Client: The target is the AraC/XylS-type helix-turn-helix domain of HI_1052 from Haemophilus influenzae: KRLNTALIAILQQPQNDWHIEQLAELATMSRANFIRIFQQHIGMSPGRFLTKVRLQSAAFLLKQSQQSVLAIALEVGYQSEAHFCKVFKNYYQLSPSQYRKS

The starting design is a 92-residue minibinder: MSSLARYLKSLTADEAAEVVVSLFDRAERAGRDGLRQFKQDMLDVAEDFDDDELDELFHALQQALKREPTESALSAAVVFFLAFEEDRARRQ

Here is the predicted structure of the unmutated complex.
């Protein structure tokens, strides 16, 4: 309920450079209350949730488009292909290139 | 494989997303027992789908939310996402 605007923002536009203060403001909460309530209802921190949504969006693009790994990384909100590949592999246990071929 | 998973696999991802949103809406009106069943149904679906099928359905749920940002579309997307995360954790 109070989290709805922040959740919609993350799910609709995960590529945006969301900061905790901004998401808390969307939810009409202090930063501290936002983090606590988000963890309580979603089961993970807002930052972790955003990361996972971005990676799932990237996984979709890897299978459904011919875009380069760099283009996909930028499209889902990463500034570095190297960082994106590291985080993606940690989450999916495959590099983006390997995931595309799987 | 659950009957729901088999049915959802027979649909396009966009059609499956609309069904999932409708199932959430129905579950919410049925109260606490309905919501509990919906959560279990999403866990069962997540278990029966492969990664590609899960990615496609989640993408379709995001698109449904973008077109009509209703509470049902949001809740369906969030509950499905959490079921997906739970299933992924078990596979590791």

Where do they meet?

Consultant: Binder helices 4 and 5 lie against a mostly helical site. The target offers hydrophobic side chains, including L7, I8, L11, F49, V53 and F60, alongside polar Q12, K52, Q56 and K63 and the tyrosines Y91, Y92 and Y99. All structures and binding outcomes here are computed, not measured.

Client: What does the mutation F84I do in binder helix 5?

Consultant: It makes a far better predicted binder and becomes the baseline. F84 rests against target Q56, which the smaller isoleucine only grazes. Binder K66 gains a hydrogen bond to the target's Q12 backbone and binder R88 to target Y91, while binder E85 loses its bond to Q56. Removing the ring may let the helices settle more favorably.

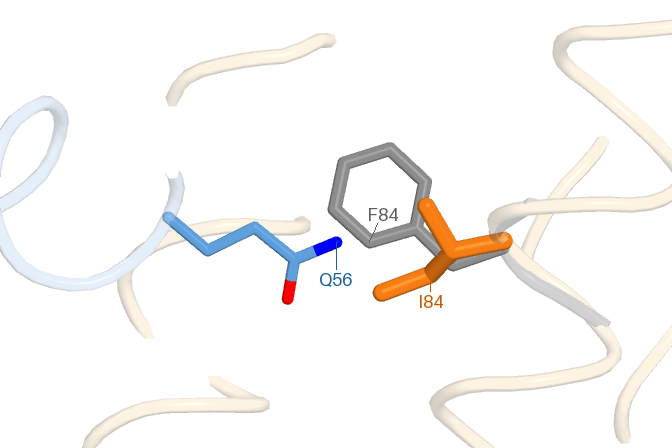
Binder F84I beside target Q56, with the old side chain gray, the new one orange and target residues blue. In every panel, a dashed line is a polar contact in that particular model; only those that persist from model to model count as bonds in the text.

Client: What about K66S, in helix 4?

Consultant: Predicted binding is about the same, so the baseline stays. Lysine lies against target Q12 and bonds to its backbone, whereas serine hardly reaches it. Binder L65 also loses its backbone hydrogen bond to Q12, suggesting that these bonds contribute little.

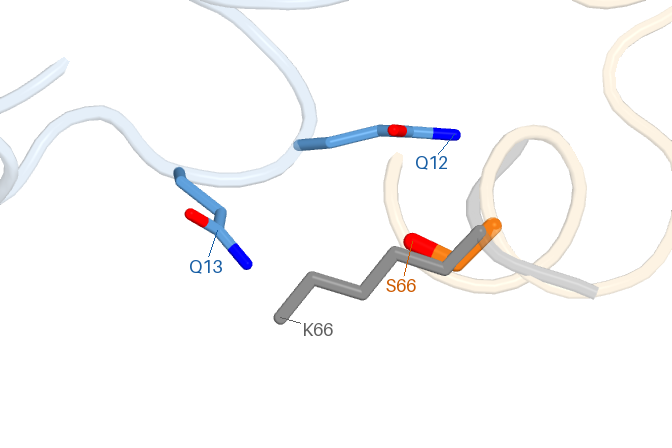
Binder K66S with target Q12 and Q13.

Client: And D52A, in the same helix?

Consultant: This mutation is predicted to be advantageous and is carried forward. Alanine still touches target K63 but gives up the aspartate's salt bridge to it, and binder E56 loses its hydrogen bond to target Q64. Those losses don't explain the gain. Possibly the salt bridge fails to repay the cost of stripping water from the carboxylate.

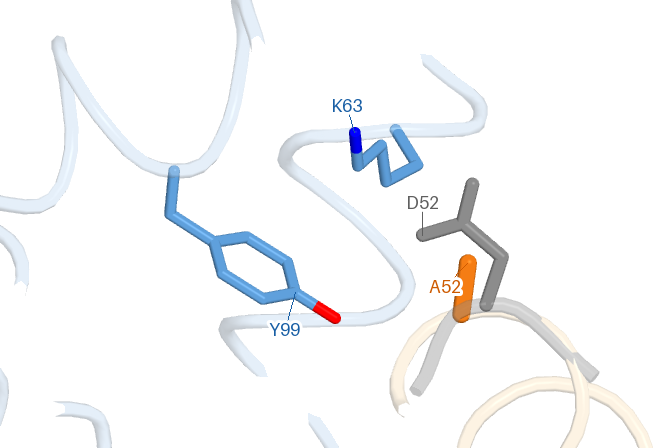
Binder D52A with target K63 and Y99.

Client: How does V78I fare in helix 5?

Consultant: It is predicted to be tolerated, with no real gain, and valine stays. Valine only brushes target L7, L11 and I42, while the longer isoleucine sits against L7, L11 and F49. Binder F81 loses contact with target V53, however, so one patch of packing may be traded for another.

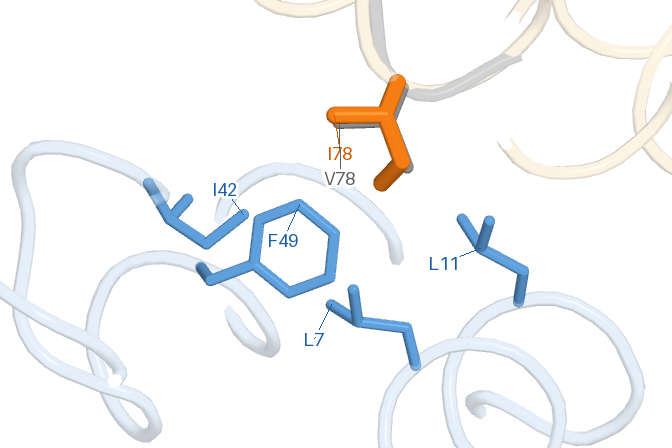
Binder V78I among target L7, L11, I42 and F49.

Client: What happens with F81Y, a turn further along?

Consultant: The variant is predicted to bind far more weakly and is set aside. F81 nestles among target M44, F49, K52, V53 and Q56. Tyrosine keeps all but V53, and farther away binder D51 loses target Y92 and Y99 while binder A52 loses target K63. The added hydroxyl may fit poorly in this largely nonpolar space and shift the binder.

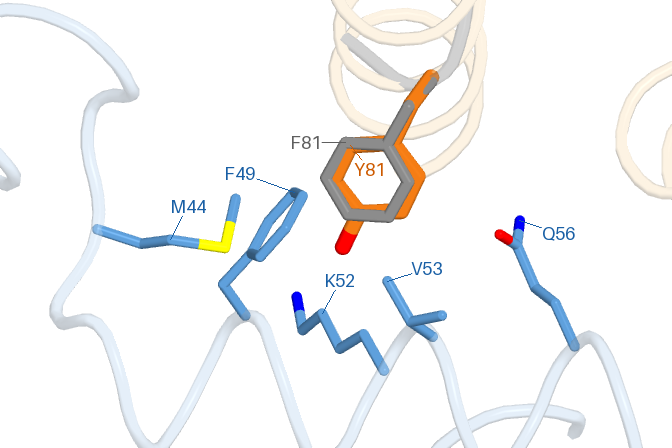
Binder F81Y with target M44, F49, K52, V53 and Q56.

Client: And H59L, back in helix 4?

Consultant: That is predicted to be very damaging, so histidine stays. Both side chains contact target F60. Although binder D55 gains target Q56, it loses target A59; binder A52 also leaves target K63, and binder K66 loses its bond to target Q12. Histidine's flat, polar ring may seat against F60 in a way that branched leucine cannot copy.

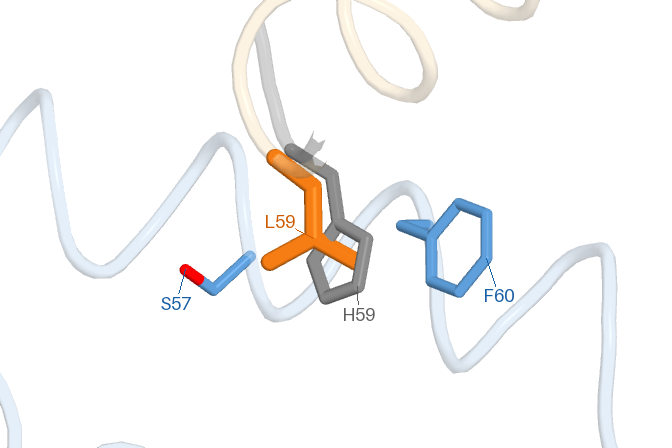
Binder H59L beside target S57 and F60.

Client: What does the trial of E71V in helix 5 show?

Consultant: Predicted binding is essentially unchanged, and the baseline holds. Glutamate and valine alike only skim target N4, while binder D55 shifts its packing from target A59 to F60. The charge at this peripheral position appears dispensable.

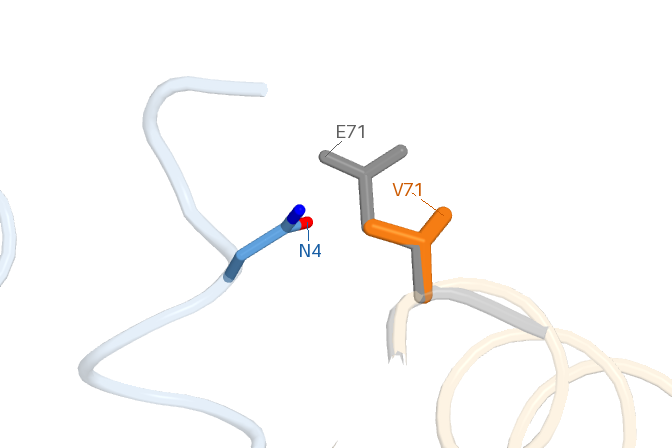
Binder E71V near target N4.

Client: What about F81G?

Consultant: It gives a much poorer predicted binder and is dropped. Glycine makes a backbone hydrogen bond to target K52, but all the ring's packing disappears. Binder V78 and E85 pick up target L7 and M44, respectively, while helix 4 loses contacts with target F60, K63 and Y99. The new contacts apparently cannot make up for the vacated hydrophobic space, and glycine may also loosen the helix.

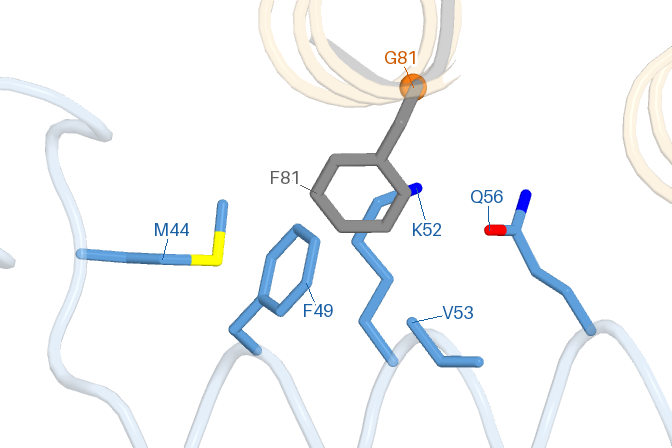
Binder F81G with target M44, F49, K52, V53 and Q56.

Client: How does E71L compare with the baseline?

Consultant: It is predicted to be tolerated, without benefit, and is not kept. Leucine, like glutamate, scarcely meets target N4. Contacts shuffle elsewhere, with binder R88 bonding to the backbone of target Y91 instead of its side chain. A larger hydrophobic residue seems to find nothing here to bury against.

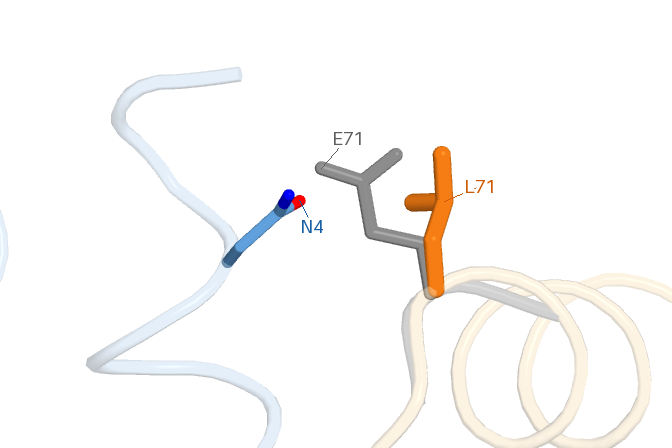
Binder E71L near target N4.

Client: And D55A, in helix 4?

Consultant: This variant is predicted to bind slightly more tightly and becomes the baseline. Aspartate touches target A59 and hydrogen-bonds to target Y92 and Y99. Alanine gives up those bonds but packs against both A59 and F60, and the backbone of binder A52 now bonds to Y99. Elsewhere, binder F81 loses target Q56, and binder R88 switches to the backbone of target Y91. A small, helix-favoring side chain may suit this nonpolar spot just enough to offset the losses.

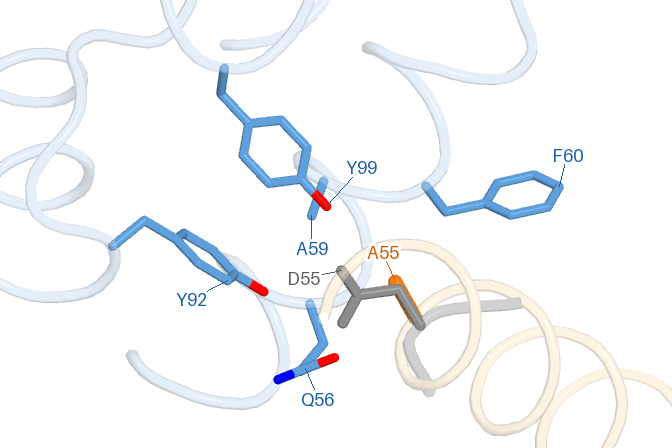
Binder D55A among target Q56, A59, F60, Y92 and Y99.

Client: What does F81I do?

Consultant: It is predicted to bind about as well as the baseline, which keeps phenylalanine. Isoleucine holds on to target F49, K52 and V53 but loses M44, which binder E85 picks up. Binder V78 gains target L7, while some contacts farther off lapse. Set beside glycine and tyrosine, both tried before D55A, this suggests a need for nonpolar bulk, though not necessarily a ring.

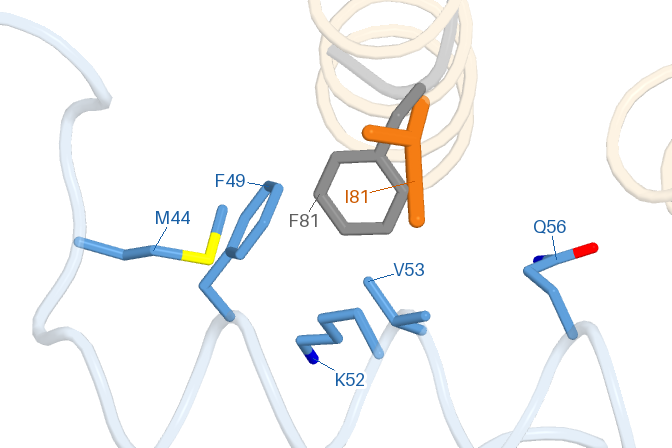
Binder F81I with target M44, F49, K52, V53 and Q56.

Client: And E71D?

Consultant: The mutation is predicted to be neutral, so glutamate remains. It sits at the fringe of target K1 and N4, whereas the shorter aspartate hydrogen-bonds to N4. Binder L65 meanwhile loses target I8. An exposed bond like this probably gains little over bonding to water.

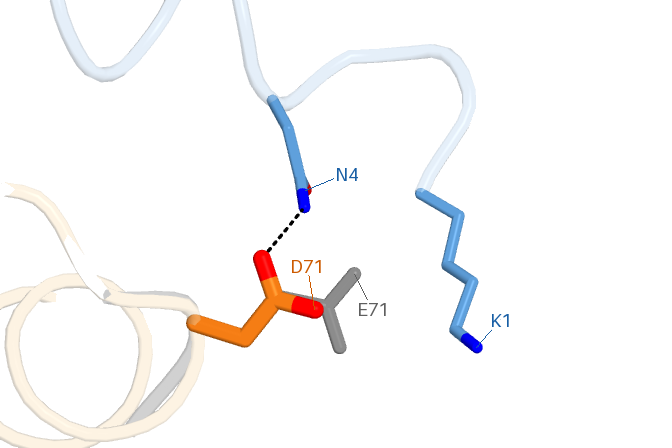
Binder E71D near target K1 and N4.

Client: What comes of Q62F, in helix 4?

Consultant: The result is a poorer predicted binder, and the baseline stands. Glutamine hydrogen-bonds to the backbone of target L11. Phenylalanine instead presses against target L11 and V53, but binder F58 loses those same residues, and binder L65 loses target I8. The ring seems to displace existing packing while sacrificing a well-placed polar contact.

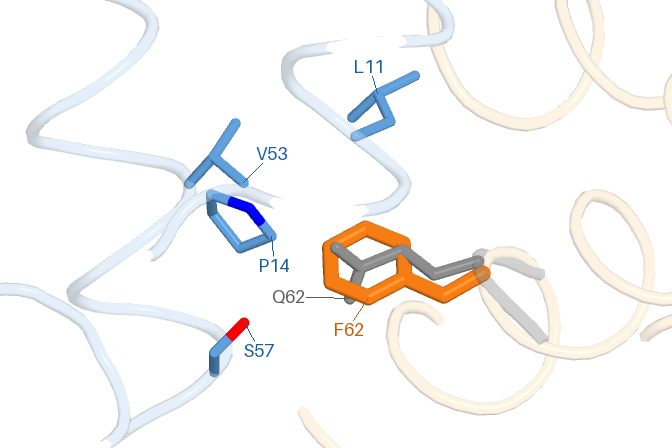
Binder Q62F with target L11, P14, V53 and S57.

Client: How about K66R?

Consultant: It is predicted to be tolerated, with no clear change, and lysine is retained. Arginine reproduces lysine's packing against target Q12 and the hydrogen bond to its backbone, as might be expected of another long, positively charged side chain.

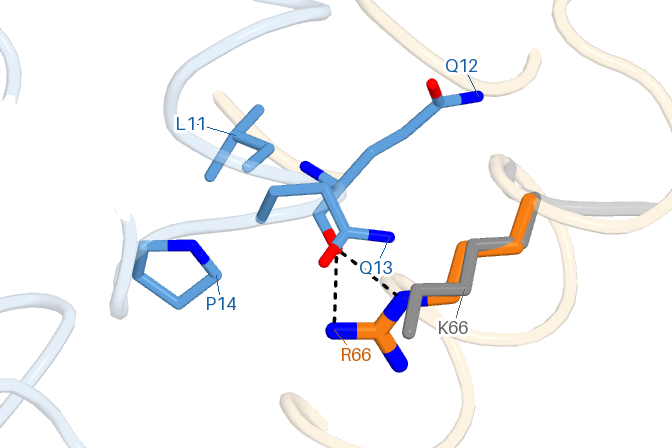
Binder K66R with target L11, Q12, Q13 and P14.

Client: Which design is best overall?

Consultant: The one carrying F84I, D52A and D55A, which has a confidently modelled interface and is predicted to bind far more tightly than the start: MSSLARYLKSLTADEAAEVVVSLFDRAERAGRDGLRQFKQDMLDVAEDFDDAELAELFHALQQALKREPTESALSAAVVFFLAIEEDRARRQ

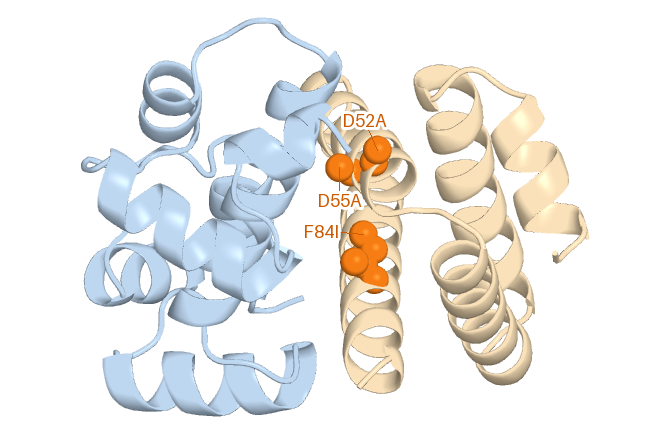
The final complex, with the target pale blue, the binder pale orange and the side chains changed by F84I, D52A and D55A as orange spheres.

Client: So what does this target want from a binder?

Consultant: The predictions favor nonpolar bulk at binder position 81, either phenylalanine or isoleucine, against target F49, K52 and V53. They strongly prefer isoleucine to phenylalanine at binder position 84, beside target Q56. On helix 4, they favor H59 against target F60, Q62 bonding to the target's L11 backbone, and alanine over aspartate at 52 and, slightly, at 55.

Binder F58, L65 and L74 cover the hydrophobic patch around target L7, I8 and L11, while binder E85 and R88 engage target K52, Y91 and Y92, though no trial tests these directly. Binder positions 66, 71 and 78 accept the replacements tried without benefit. The choices to avoid, by these predictions, are glycine or tyrosine at 81, leucine at 59 and phenylalanine at 62.